Interviewer: What surface does this nanobody cover on its target, a GTP-binding protein from Vibrio?

Designer: Several strands, a helical face and neighbouring loops, mixing hydrophobic patches with basic side chains. All structures and binding outcomes here are model predictions, not measurements.

Interviewer: The target reads: MIKDDRPFHPMRLWEACHQHLTKGVFRSKGFFWFPTRDDVSLLWSQANGNVGLEVTGFWRASVIEDESQNFTIEHKQRLQDKIDSVESRFGDRRCRLTVIGQENEVDNFIDALQACFLNEQELKQWRNGASFEDPWPNKATKLKQHLCY

The starting binder reads: QVQLVESGGGVVQPGRSLRLSCAASGSISSIDVMGWYRQAPGKQRELVASINTDDGSTNYADSVKGRFTISRDNSKNTMYLQMNSLKPEDTAVYYCYAFDLGDSDSDDEPPYYYWGQGTQVTVSS

This is the structural model for those sequences.
Amino acid sequence: MIKDDRPFHPMRLWEACHQHLTKGVFRSKGFFWFPTRDDVSLLWSQANGNVGLEVTGFWRASVIEDESQNFTIEHKQRLQDKIDSVESRFGDRRCRLTVIGQENEVDNFIDALQACFLNEQELKQWRNGASFEDPWPNKATKLKQHLCY
Amino acid sequence: QVQLVESGGGVVQPGRSLRLSCAASGSISSIDVMGWYRQAPGKQRELVASINTDDGSTNYADSVKGRFTISRDNSKNTMYLQMNSLKPEDTAVYYCYAFDLGDSDSDDEPPYYYWGQGTQVTVSS
């Protein structure tokens, strides 16, 4: 299982799925985030060559900042307590991915995915306002992508 | 898992009323907030109204205050949006949503935020 608080680089992840998602990677599933979509948790759902992304929800670190919700003091405290309980540099934002398949091909795909996390220089750039190209579909409904053509 | 199903949308003349319903099913005991978003073509989603399930307190967007009323029927696990004095600007797809504040989530679970497929409301002049 991949566990990390960092977001994936959107373009690098796109390219890695094209290059490293081989037939021996039967399934992968979990959730993650992009720096270009830092308000939402994204569901990763892959079977064979078919990759699906969908929004699971909003990070509590994002919801607590939404003044239009007009949360009570008690509800804000519950949100903050959840955020504080998560070991992350980014509020409650984090990535959790499980990959299932043939051992060597799984290990190669895991290494490729881990290389897609923003490195420390990219995180610094992001904090200073840098944008990243994001090729992934941006829709409220499920999207299927066929990356292993 | 929680499923939300909206109903009650339609086409109405300005000044008329509609009542939207959102039926919730599944693992609903942990839901802390329910409400409605809307999205018009080419626009960002806008919060319309929300209700806190523990104390019944409500919140409304300024654009709908005094015209819309959110309510819940706990016995039916159904939320309603009464929309009065409808204007062409209210034309949108209306989505019911629900979430918990995260008290019961494990570290290996994503934050779940549930929404339905939407119901179209069209106010034509």
């Amino acid at each position: 299982m991949i566990k990390d608080d960092r977001p994936f680089h959107p373009m690098r992840l796109w390219e890695a799925c094209h290059q490293h998602l081989t037939k021996g990677v039967f399934r992968s599933k979990g959730f993650f985030w992009f720096p270009t979509r830092d308000d939402v948790s994204l569901l990763w759902s892959q079977a064979n060559g078919n990759v699906g992304l969908e929004v699971t929800g909003f990070w509590r670190a994002s919801v607590i900042e939404d003044e239009s919700q007009n949360f009570t003091i008690e509800h804000k405290q519950r949100l903050q307590d959840k955020i504080d309980s998560v070991e992350s540099r980014f509020g409650d934002r984090r990535c959790r991915l499980t990959v299932i398949g043939q051992e060597n091909e799984v290990d190669n795909f895991i290494d490729a995915l881990q290389a897609c996390f923003l490195n420390e220089q990219e995180l610094k750039q992001w904090r200073n306002g840098a944008s990243f190209e994001d090729p992934w579909p941006n829709k409220a409904t499920k999207l299927k992508q066929h990356l292993c053509y | 898992q929680v499923q939300l199903v909206e109903s009650g949308g339609g086409v109405v003349q300005p000044g008329r009323s509609l009542r939207l319903s959102c039926a919730a099913s599944g693992s609903i005991s942990s839901i802390d907030v329910m409400g409605w978003y809307r999205q018009a073509p080419g626009k960002q989603r806008e919060l319309v109204a929300s209700i806190n399930t523990d104390d019944g307190s409500t919140n409304y967007a300024d654009s709908v205050k005094g015209r819309f009323t959110i309510s819940r029927d706990n016995s039916k696990n159904t939320m309603y949006l009464q929309m009065n004095s409808l204007k062409p600007e209210d034309t949108a797809v209306y989505y019911c949503y629900a979430f918990d504040l995260g008290d019961s989530d494990s570290d290996d679970e994503p934050p779940y935020y549930y929404w339905g497929q939407g119901t179209q409301v069209t106010v034509s002049s």

Numbering runs sequentially along each chain, with no antibody scheme. What happens with S104E, P111V and Y113K in the binder's CDR3?

Designer: Ser104 has no stable partner. Pro111 rests against the target's Ser41, Phe58 and Trp59, Tyr113 against Gly57 and Phe58, and both hydrogen-bond to Thr56. The trio comes out ahead in the prediction and becomes the baseline. The pose shifts: Val111 pairs backbones with Phe58 and touches Arg60 and Val63, Lys113 lies against Phe58, and Glu104 nears the like-charged Asp81. Valine has the backbone NH that proline lacks, which may help, though no mutation is isolated.

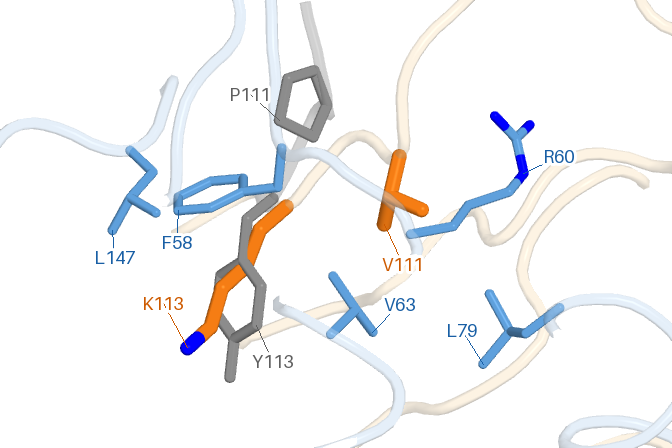
P111V and Y113K near target Phe58, Arg60 and Val63, with the old binder overlaid on the new pose, old side chains gray, new ones orange and target residues blue. Each close-up shows one of several predicted models, with close polar atoms joined by dashes; some don't hold up in repeat predictions, and the text doesn't count them.

Interviewer: And F99M?

Designer: Phe99, in CDR3, contacts the target's Gln69 and Phe71. The mutation is a predicted gain and is kept. Met99 holds only Phe71, and the binder's Tyr97 loses its hydrogen bond to Gln69. A flexible chain may fit more easily, but the contacts don't explain the gain.

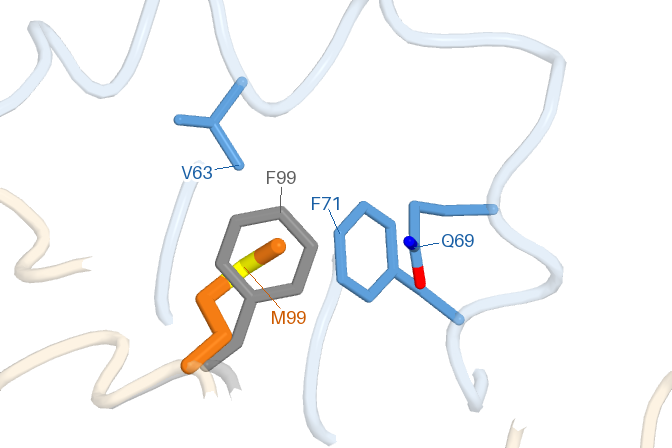
F99M beside target Val63, Gln69 and Phe71.

Interviewer: What about Y112W?

Designer: Tyr112, in CDR3, grazes the target's Thr56. Tryptophan is far inferior by the score. It lies against Thr56, while the binder's Leu101 loses the target's Phe71, so the larger ring may disturb the loop.

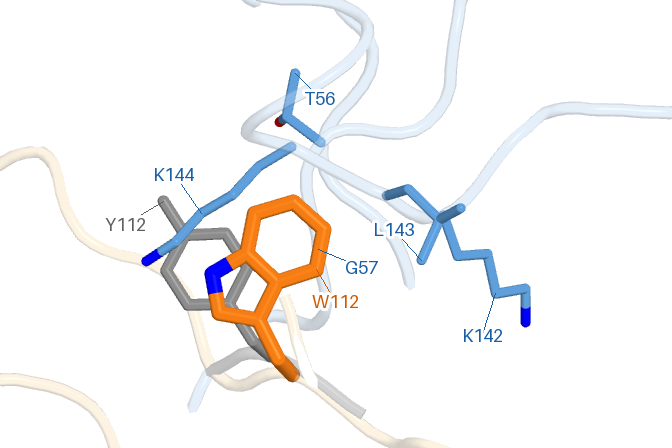
Y112W near target Thr56 and Gly57.

Interviewer: How do D54Y and D108E fare?

Designer: Asp54, in CDR2, hydrogen-bonds to the target's Thr72 and His75. Asp108, in CDR3, touches Phe31 and forms salt bridges with Arg94 and Arg96. The pair brings a large predicted loss. Tyr54 only brushes Glu74, and Glu108 keeps Phe31 but neither bridge. Either set of lost polar contacts could be responsible.

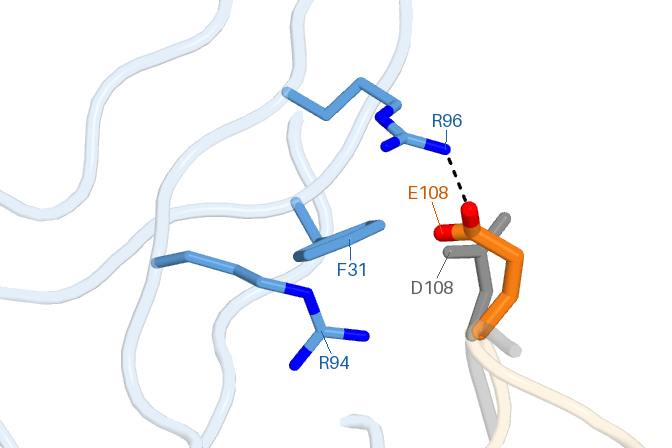
D108E with target Phe31, Arg94 and Arg96.

Interviewer: What of V33I, S57T and P110F?

Designer: Val33, in CDR1, touches the target's Phe71, Ser57 in CDR2 skims Thr72, and Pro110 in CDR3 sits on Thr56 and Gly57. The prediction is about level, so the baseline stays. Ile33 adds His75, Thr57 has no lasting partner, and Phe110 adds Phe31, Ser41 and Trp59. The binder's Asn52 and Asp54 each lose a hydrogen bond, perhaps offsetting the extra packing.

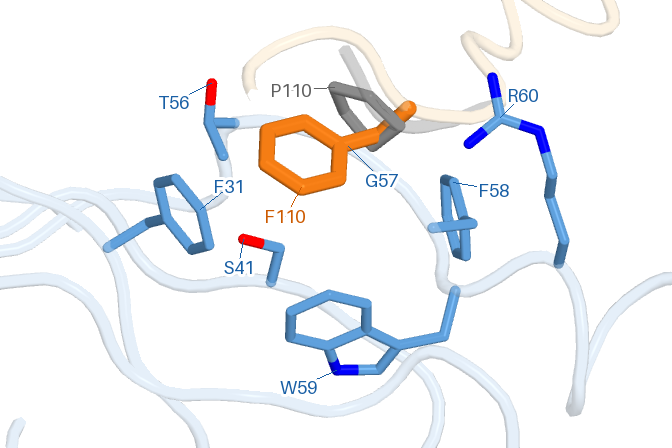
P110F among target Phe31, Ser41, Thr56, Gly57 and Trp59.

Interviewer: And D55S, Y112W and K113E?

Designer: Asp55, in CDR2, lightly touches the target's Thr72, Tyr112 grazes Thr56, and Lys113 lies against Phe58. This design comes out far behind in the prediction. Its placement is too uncertain to read contacts from. Y112W was costly alone, so it may contribute.

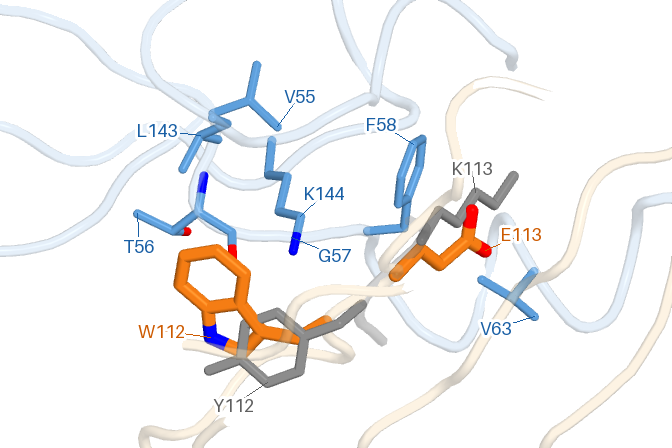
K113E and Y112W near target Thr56, Gly57 and Phe58.

Interviewer: What do D54N and L101W do?

Designer: Asp54 bonds to the target's Thr72 and His75. Leu101, in CDR3, nestles against Phe71, His75 and Leu79, its backbone bonded to Arg60. Together they are inferior by the score. Trp101 keeps those partners and adds Arg78, but Asn54 only grazes Arg78, and the binder's Asp32, Val33 and Asn52 lose contacts. The bulky ring may displace neighbouring loops, or the lost Asp54 bonds may matter.

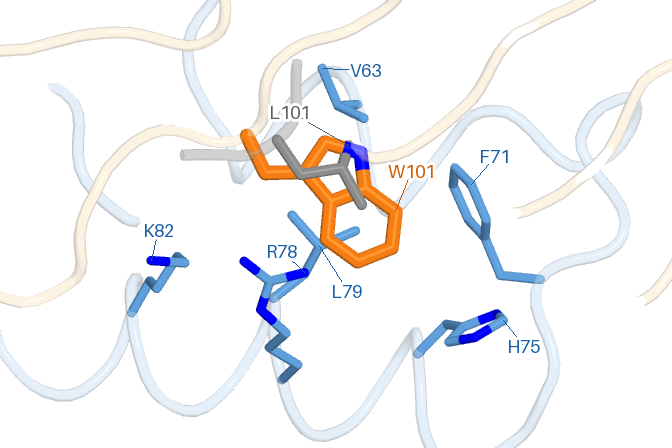
L101W against target Phe71, His75, Arg78 and Leu79.

Interviewer: How about I28V with P110F?

Designer: Ile28, in CDR1, has no persistent contact, and Pro110 sits on the target's Thr56 and Gly57. This round is a predicted gain, and both mutations enter the baseline. Val28 stays unengaged, while Phe110 also reaches Phe31, Ser41 and Trp59. The binder's Glu104 gains a salt bridge to Arg78 and a backbone bond to Lys82. Aromatic packing is a plausible cause, though P110F gave no net gain in different company.

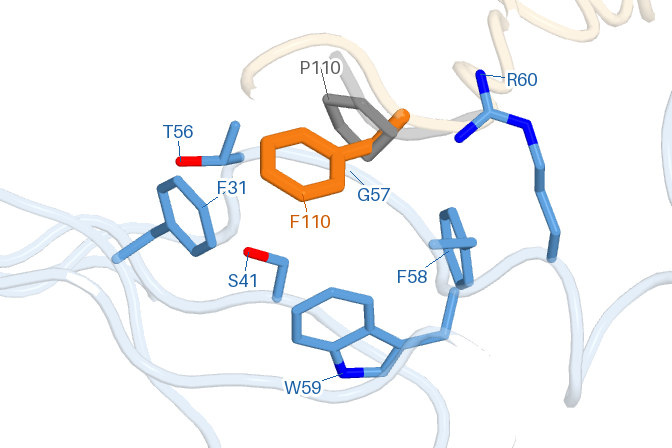
P110F beside target Phe31, Ser41, Thr56, Gly57 and Trp59.

Interviewer: What follows from D54S, E104G and F110P?

Designer: Asp54 bonds to the target's Thr72 and His75, Glu104 holds Arg78 and Lys82, and Phe110 covers the patch around Phe31 and Trp59. The predicted loss is large. Ser54 and Gly104 only brush Glu74 and Lys82 respectively, and Pro110 retreats to Thr56 and Gly57. Three attachments thin out at once, so the cost can't be divided.

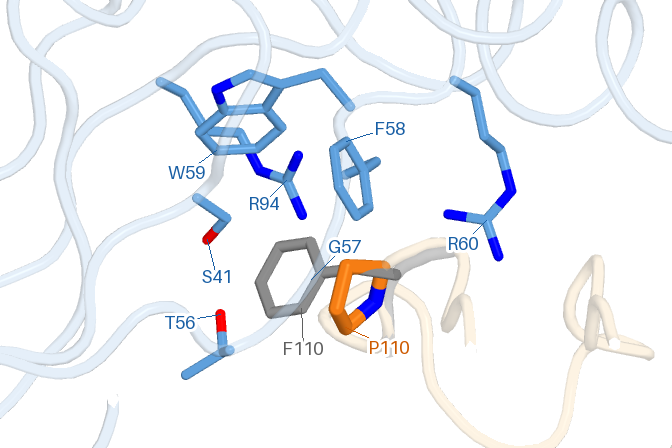
F110P near target Ser41, Thr56, Gly57 and Trp59.

Interviewer: And S30R, V33I and D54S?

Designer: Ser30, in CDR1, has no regular partner, Val33 touches the target's Phe71, and Asp54 bonds to Thr72 and His75, near the acidic Glu74. The score is essentially unchanged, and the baseline stands. Arg30 finds no partner, Ile33 adds His75, and Ser54 gives up both bonds. Those bonds may be dispensable, or relief of repulsion from Glu74 may compensate. That points toward positions 104 and 110 for the previous loss.

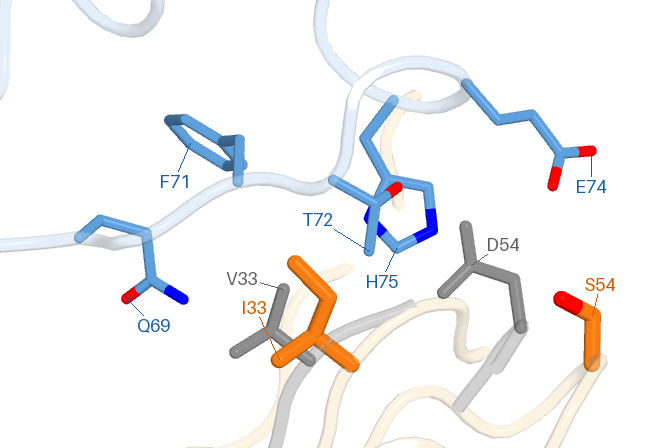
V33I and D54S near target Phe71, Thr72, Glu74 and His75.

Interviewer: What does E104W do alone?

Designer: Glu104 forms a salt bridge with the target's Arg78 and a backbone bond with Lys82. The mutant comes out behind in the prediction. Trp104 hardly reaches Lys82, and although the binder's Asp103 takes up Arg78, its Asp107 loses a backbone bond to Arg94. An acid seems to suit this basic spot better than a big ring.

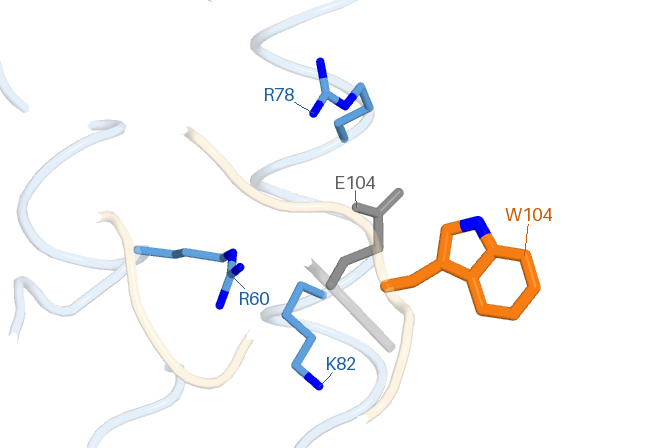
E104W near target Arg60, Arg78 and Lys82.

Interviewer: And D107P?

Designer: Asp107, in CDR3, holds the target's Arg94 through a salt bridge and a backbone bond. Proline is inferior by the score. It makes no lasting contact, and the binder's Glu104 loses its bonds to Arg78 and Lys82. Removing the charge and constraining the backbone probably unsettles this stretch.

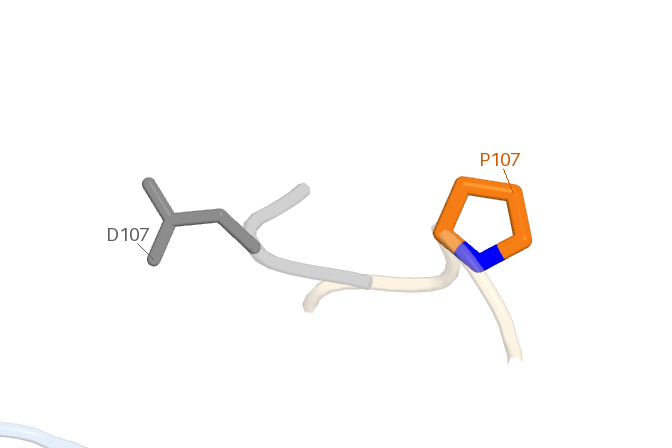
D107P with the old binder overlaid on the new pose and no target residue close enough to draw.

Interviewer: What about V33L?

Designer: Val33 leans on the target's Phe71. The two designs are roughly tied in the prediction, so valine stays. Leu33 keeps that contact, suggesting room for a somewhat larger aliphatic chain.

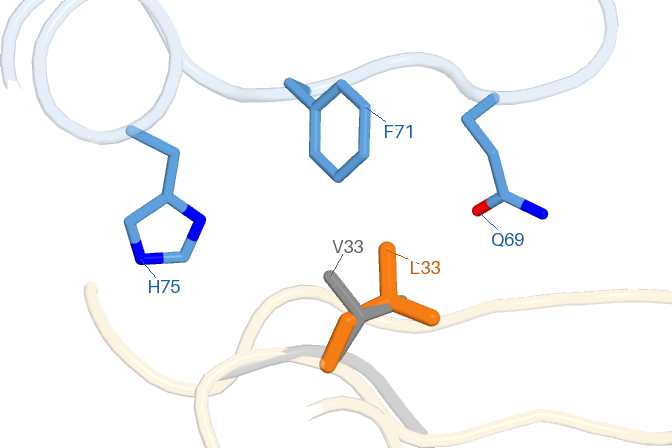
V33L beside target Gln69, Phe71 and His75.

Interviewer: How do D32L and S106G turn out?

Designer: Asp32, in CDR1, touches the target's His75 and forms a salt bridge with Arg78. Ser106, in CDR3, makes a backbone bond to Lys82. The pair is far inferior by the score. Leu32 contacts His75 and Leu79 but cannot supply the bridge, Gly106 disengages, and the binder's Gly102 and Glu104 lose backbone bonds to the helix. Lost charge pairing or a floppier loop could be responsible.

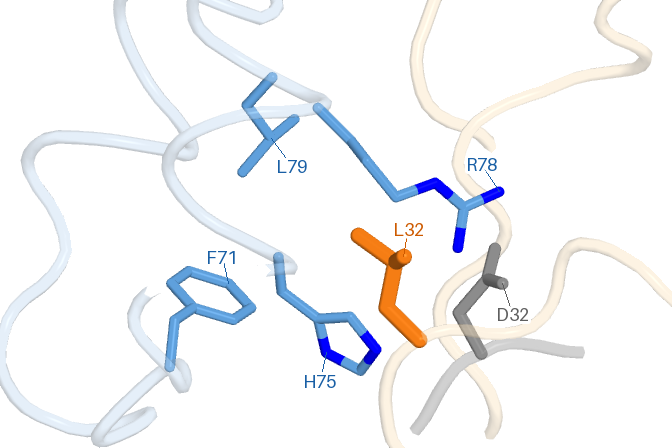
D32L near target His75, Arg78 and Leu79.

Interviewer: And N52S, F110P and K113E?

Designer: Asn52, in CDR2, bonds to the backbone of the target's Asn70 and touches Thr72 and His75. Phe110 covers the aromatic patch, and Lys113 lies against Phe58. These come out far behind in the prediction. Ser52 only skims Thr72 and His75, Pro110 keeps just Thr56 and Gly57, and Glu113 still touches Phe58. The binder's Glu104 also loses its bonds. Both returns to proline accompany large losses, which suggests Phe110 matters without proving it.

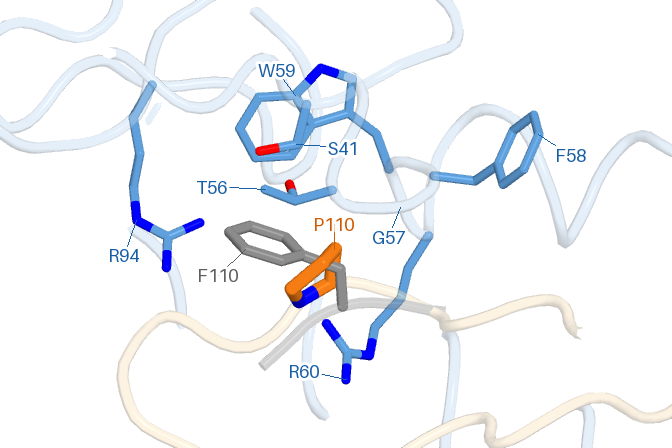
F110P beside target Ser41, Thr56, Gly57 and Trp59.

Interviewer: Which design is best overall?

Designer: The baseline carrying I28V, F99M, S104E, P110F, P111V and Y113K. It is far superior to the start by the score, with a confidently modelled interface.

Its sequence is: QVQLVESGGGVVQPGRSLRLSCAASGSVSSIDVMGWYRQAPGKQRELVASINTDDGSTNYADSVKGRFTISRDNSKNTMYLQMNSLKPEDTAVYYCYAMDLGDEDSDDEFVYKYWGQGTQVTVSS

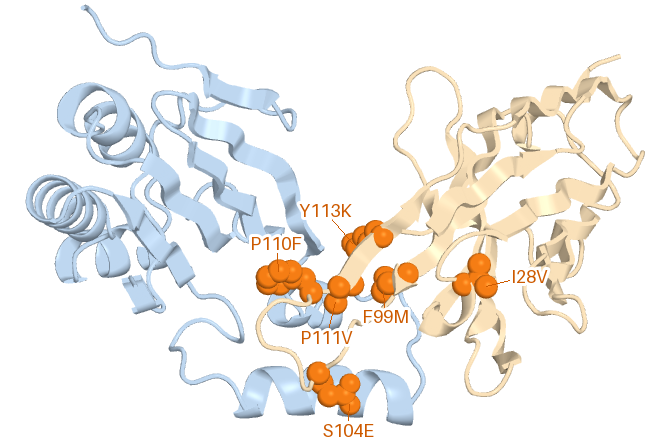
The whole final complex, with the target pale blue, the binder pale orange and side chains that differ from the start as orange spheres.

Interviewer: What does this target want from a binder?

Designer: Along the target's strands, the predictions favor an aromatic at binder position 110, covering Phe31 and Trp59, and a residue like Val111 that pairs backbones with Phe58. Around the target's Phe71 and His75, they favor moderate hydrophobic side chains: Met99, Leu101, and valine or leucine at 33, with Asn52 bonding to the nearby loop. They also favor acids at binder positions 32 and 104 for the target's Arg78, and at 107 for Arg94.

The mutations to avoid, each a predicted loss alone, are tryptophan at binder position 104 or 112 and proline at 107. Tryptophan at 101, leucine at 32, glycine at 104 or 106 and glutamate at 113 are suspect, but appear only alongside other mutations.